The surface that the binder covers is formed by strands, helical segments and loops, and it mixes aliphatic side chains with charged ones. It belongs to a glutamine amidotransferase type-2 domain-containing protein from Synechococcus elongatus, and the binder is a nanobody. All structures and binding effects described here are computed rather than measured.

Target sequence: MCELLGMSANTPTDLCFSFRGFSARGGRTGEHRDGWGCAFYLGDRLLRVRDPEPAAESPLADVFRKIPIRSKLALSHIRKATQGTIDRRNCHPFSQRLGDREWVFAHNGHIDFDLLRDRCPLGRYQPQGETDSEHLFCWILDRLTHLTEPQPEQVLPILRDLSDRFPSPSIVNFLLGDGRYLYAHCSTALAWVTRRYPFTRASLIDEDHAIDFSGCTSPSDVVSIIATRPLTQDEVWTVLKPGDLLVLAEGEVVAPSATHPIAIAS

Starting binder sequence: QVQLQESGGGLVQAGGSLRLSCAASGSDFSDAFMGWYRQAPGKQREFVAISALRFKAYAGSVKGRFTISRDNAKNTVYLQMNSLEPEDTAVYYCNVFINLKHYWGQGTQVTVSA

Residues are numbered sequentially along each chain, not by an antibody scheme. Each variant is built on and compared with the template, the best design so far.

The first substitution is Ala57 to Ile in the binder's CDR2, where alanine rests against the target's Ile67. The variant's engagement with the target likely remains steady, and the template is unchanged. Isoleucine still meets Ile67, while gains and losses elsewhere may cancel. The binder's Phe55 trades the target's Ile69 for Leu42 and Leu46, and the binder's Ile50 and His102 lose their contacts with Val63 and Pro59, respectively.

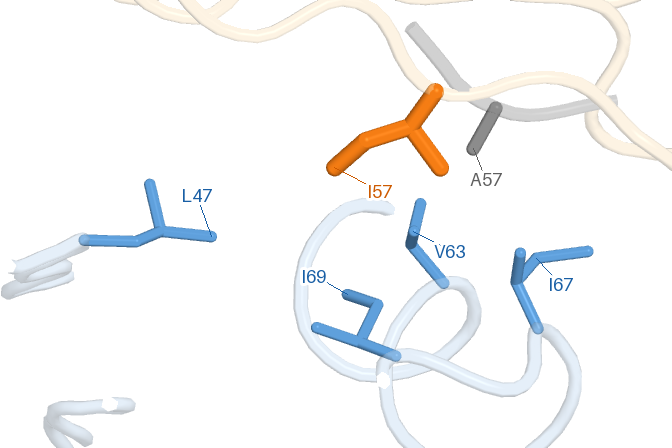
Ala57 to Ile near the target's Val63, Ile67 and Ile69, with the old side chain gray, the new one orange and target residues blue. Dashes in these pictures mark polar contacts in a single prediction; the description keeps to bonds found in a majority of the models.

The same alanine, lying against the target's Ile67, is next changed to Val. This variant's predicted affinity for the target decreases, and no reliable binding pose emerges. Since the larger isoleucine is tolerated, bulk alone cannot explain the loss, and its cause is unclear.

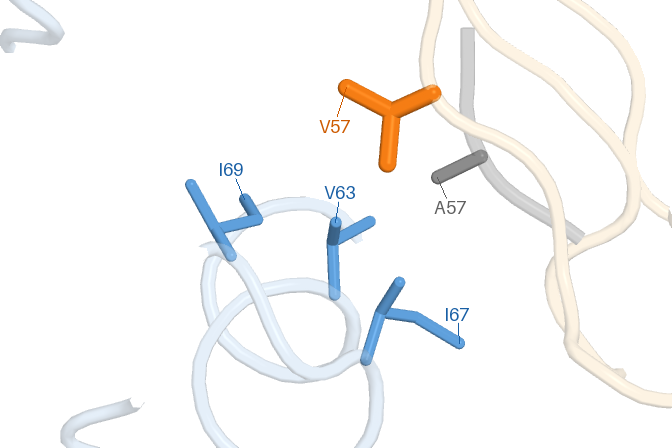
Ala57 to Val near the target's Val63, Ile67 and Ile69.

In CDR1, Phe33 to Gln replaces a ring that lies on the target's Val49 and Leu60. With glutamine introduced, the modelled affinity of the binder falls sharply. The complex can no longer be placed with confidence, plausibly because a flexible, polar amide is a poor cover for two aliphatic side chains.

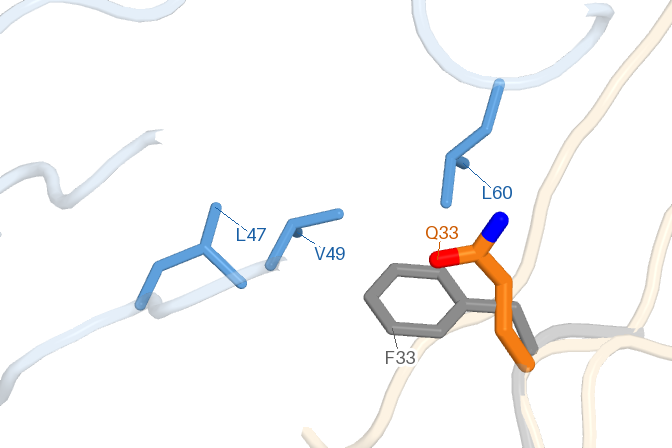
Phe33 to Gln, laid onto the template's pose, with the target's Leu47, Val49 and Leu60.

Arg54 to Glu and Phe55 to Asp are made together in CDR2. The arginine sits near the like charge of the target's Arg45, and the phenylalanine contacts Leu47 and Ile69. Engagement with the target likely fades greatly, and the pose becomes uncertain. Glutamate could in principle pair with Arg45, but the cost of placing aspartate on a hydrophobic patch may outweigh that. The two effects cannot be separated.

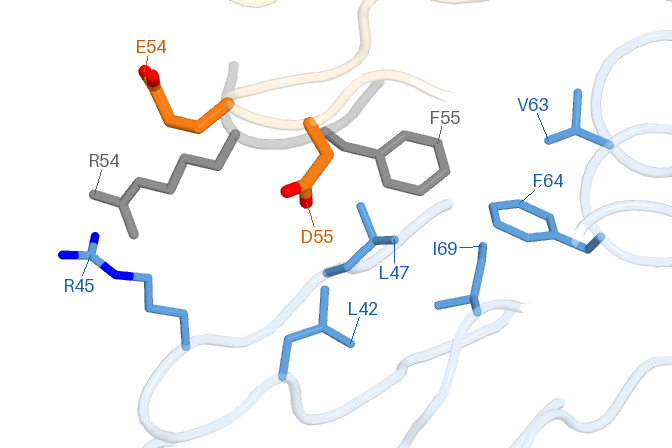
Arg54 to Glu and Phe55 to Asp, laid onto the template's pose, with target residues including Arg45, Leu47 and Ile69.

Another variant combines Phe55 to Trp, Ala57 to Thr and, in CDR3, Phe97 to Ile. The original residues touch the target's Leu47 and Ile69, its Ile67, and its Asp51, Pro52 and Leu60, respectively. Predicted affinity decreases steeply, with no dependable pose. Reshaping three packing residues at once may spoil the fit, although none can be singled out.

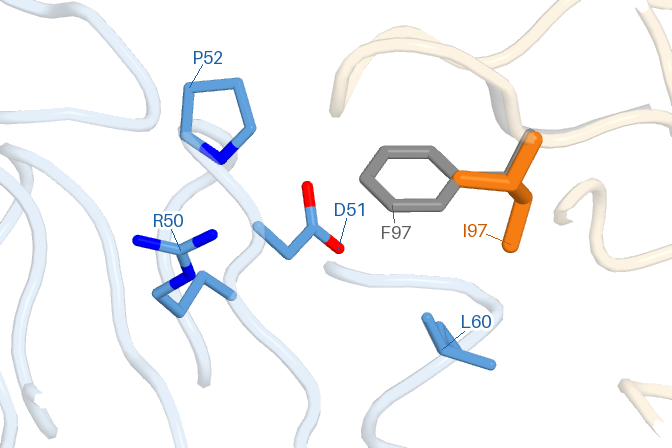
Phe97 to Ile, laid onto the template's pose, with the target's Arg50, Asp51, Pro52 and Leu60.

Tyr58 to Ile alters a CDR2 residue that only grazes the target's Ile67. With isoleucine introduced, the computed affinity rises, and this variant becomes the template. The new side chain is just as peripheral, so direct contacts do not account for the gain.

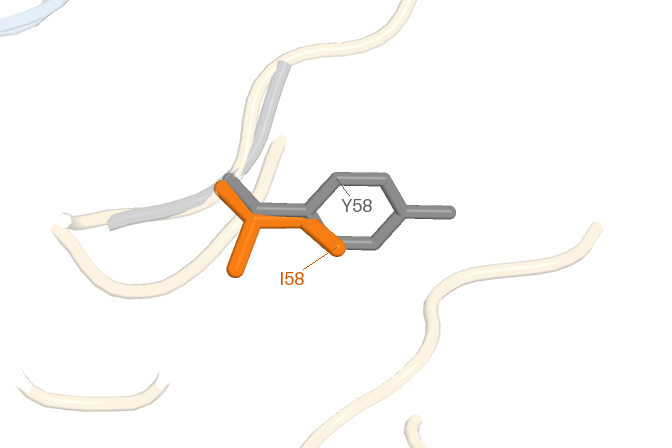
Tyr58 to Ile, with no target residue close enough to be drawn.

Ala57 to Asp returns to the binder position beside the target's Ile67. The variant's engagement likely weakens severely, and no trustworthy pose is found. A carboxylate pressed against isoleucine would probably shed water without gaining a polar partner.

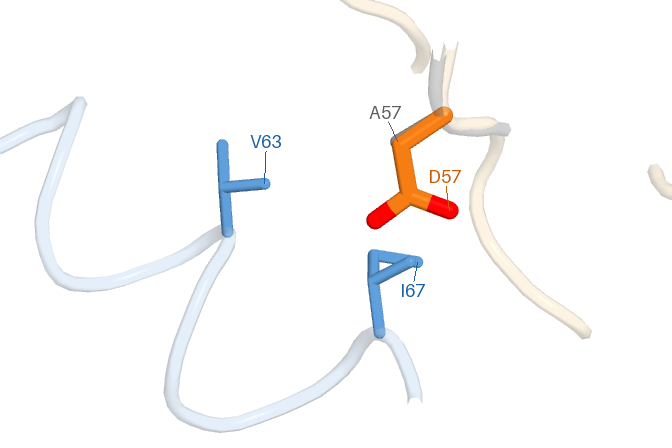
Ala57 to Asp, laid onto the template's pose, with the target's Val63 and Ile67.

In CDR3, Leu100 to Tyr replaces a side chain that meets the target's Pro52, Asp87 and Arg88. Predicted affinity increases, and the tyrosine is carried forward. It keeps those contacts and also reaches Arg50, Asp51 and Cys91. A broad aromatic ring seems well suited here, as it can lie against proline and the long arginine side chains.

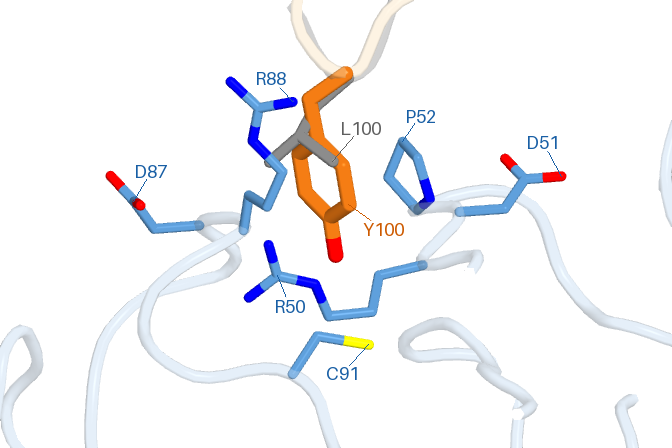
Leu100 to Tyr among the target's Arg50, Asp51, Pro52, Asp87, Arg88 and Cys91.

Ile50 to His, Ile58 to Leu and Tyr100 to His are then combined. The binder's Ile50 contacts the target's Val63, Ile58 brushes Ile67, and Tyr100 fills the site around Pro52 and Arg88. With these substitutions, the modelled affinity falls a long way, and the binding mode is unresolved. Polar histidines may serve poorly at two packing positions, but the individual contributions are unknown.

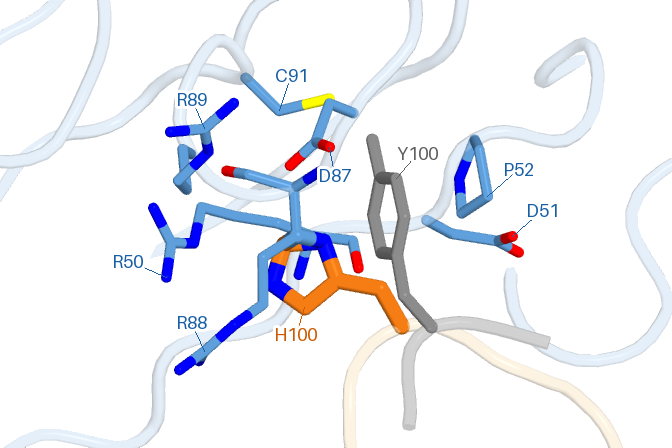
Tyr100 to His near target residues including Arg50, Pro52, Asp87 and Arg88.

Tyr100 to Asp, made alone, removes the ring that spans the target's Arg50 to Pro52, Asp87, Arg88 and Cys91. Engagement likely fades markedly. Aspartate retains only the contact with Arg88, which suggests that covering this site matters more than offering its arginines an opposite charge. The target's Asp51 and Asp87 may also repel it.

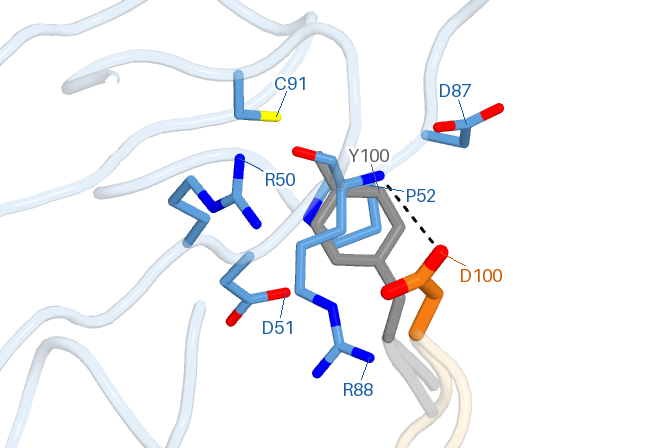
Tyr100 to Asp with the target's Arg50, Asp51, Pro52, Asp87, Arg88 and Cys91.

Phe33 to His puts a different ring in place of the one on the target's Val49 and Leu60. The variant's predicted affinity decreases sharply, leaving no credible pose. Taken with the glutamine result, this implies that the site needs a hydrophobic surface, which a smaller, polar ring does not supply.

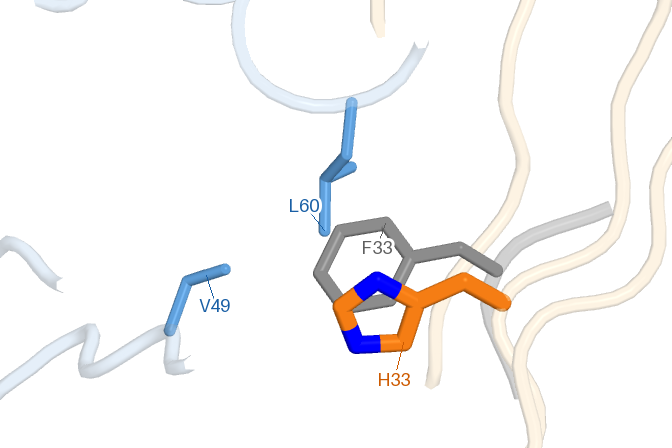
Phe33 to His beside the target's Val49 and Leu60.

Arg54 to Pro is paired with Phe97 to Tyr. In the template, Arg54 lies against the target's Arg45, and Phe97 against Asp51, Pro52 and Leu60. With both introduced, the computed affinity falls substantially. Proline still touches Arg45, while Tyr97 hydrogen-bonds to the backbone of Arg50 but loses Pro52. The binder's Tyr100 also gains a hydrogen bond to Arg50, yet lets go of Asp51, Pro52 and Asp87. The new bonds apparently fail to repay the lost packing, though proline may also strain CDR2.

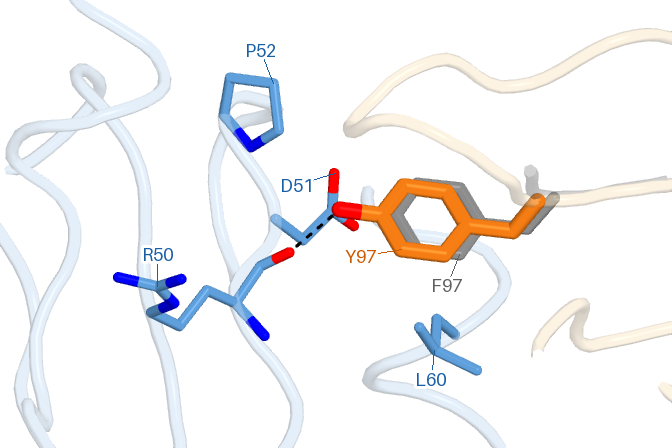
Phe97 to Tyr with the target's Arg50, Asp51, Pro52 and Leu60.

Phe97 to Ser, on its own, takes the ring away from the target's Asp51, Pro52 and Leu60. The variant's engagement likely diminishes greatly. Serine makes no consistent contact, and the binder's His102 loses its packing against Pro59. The phenyl ring therefore appears to fill a space that serine leaves empty, and may support neighbouring contacts.

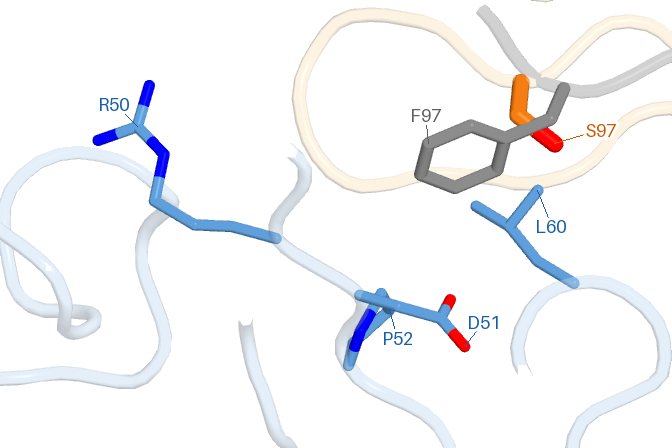
Phe97 to Ser with the target's Arg50, Asp51, Pro52 and Leu60.

Arg54 to Ile and Ala57 to Gly replace the binder residues that touch the target's Arg45 and Ile67, respectively. Predicted affinity increases greatly, and both substitutions enter the template. Ile54 nestles against Leu42, Arg45 and Leu47, whereas Gly57 only skims Ile67. Exchanging a repulsive charge for hydrophobic packing is a plausible explanation, but glycine may contribute by letting the backbone adjust.

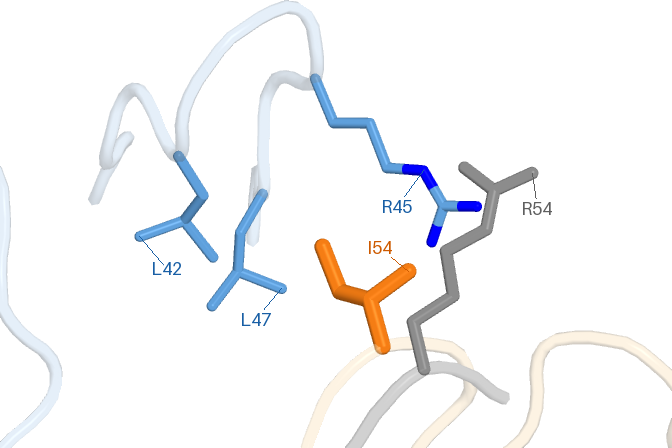
Arg54 to Ile with the target's Leu42, Arg45 and Leu47.

Phe55 to Ile, Ala59 to Val and Tyr100 to Phe are made together. Here Phe55 contacts the target's Leu47, Val63 and Ile69, Ala59 grazes Ile67, and Tyr100 occupies the site around Pro52 and Arg88. With these introduced, the modelled affinity rises, and all three are retained. Ile55 keeps Leu47 and Ile69, Val59 lightly touches Lys66 and Ile67, and Phe100 adds Ile86 to the tyrosine's contacts. The binder's framework Phe47 also gains Asp62 and Lys66. Broader packing may underlie the improvement, which cannot be assigned to any one substitution.

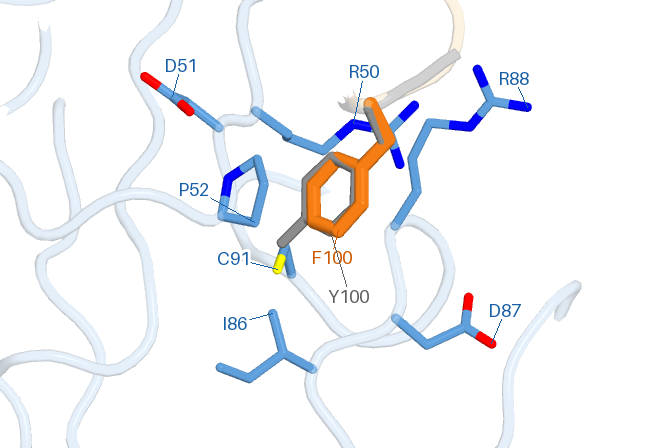
Tyr100 to Phe among target residues including Arg50, Pro52, Ile86 and Arg88.

Leu53 to Thr changes a CDR2 residue in marginal contact with the target's Arg45. Engagement likely remains steady, and the template keeps leucine. Threonine is equally distant, consistent with a position at the edge of the interface.

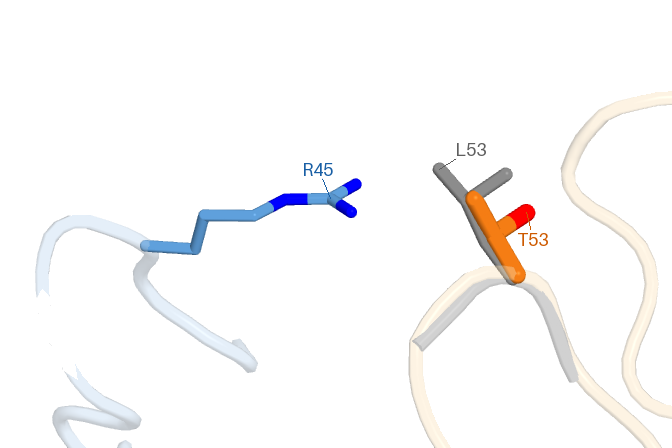
Leu53 to Thr near the target's Arg45.

The best design overall thus differs from the start by Arg54 to Ile, Phe55 to Ile, Ala57 to Gly, Tyr58 to Ile, Ala59 to Val and Leu100 to Phe. It is predicted to bind far better, with a confidently modelled interface.

Final binder sequence: QVQLQESGGGLVQAGGSLRLSCAASGSDFSDAFMGWYRQAPGKQREFVAISALIIKGIVGSVKGRFTISRDNAKNTVYLQMNSLEPEDTAVYYCNVFINFKHYWGQGTQVTVSA

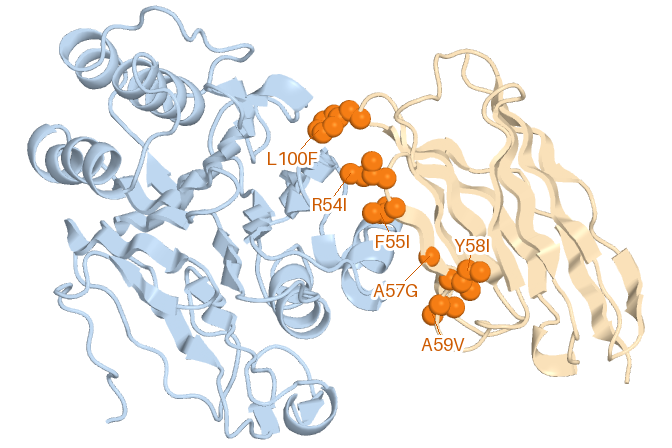
The final complex, with the target pale blue, the binder pale orange and side chains that differ from the start as orange spheres.

For this target, the predictions favor broad hydrophobic packing. The binder's Phe33 covers the target's Val49 and Leu60, Phe97 lies on Asp51, Pro52 and Leu60, and a large aromatic residue at position 100 spans the site around Arg50, Pro52 and Arg88. In CDR2, isoleucines at 54 and 55 suit the patch formed by Leu42, Leu47 and Ile69, in a design that also carries Gly57, Ile58 and Val59. The binder's Phe47 and Ile50 on the target's Val63, Tyr37 and Trp104 on Pro59, and the His102 hydrogen bond to Asp51 complete the interface, though none is tested alone. The predictions disfavor glutamine or histidine at binder position 33, serine at 97, valine or aspartate at 57, and aspartate at 100. Acidic residues aimed at the target's arginines bring no predicted gain in variants that also give up nonpolar packing.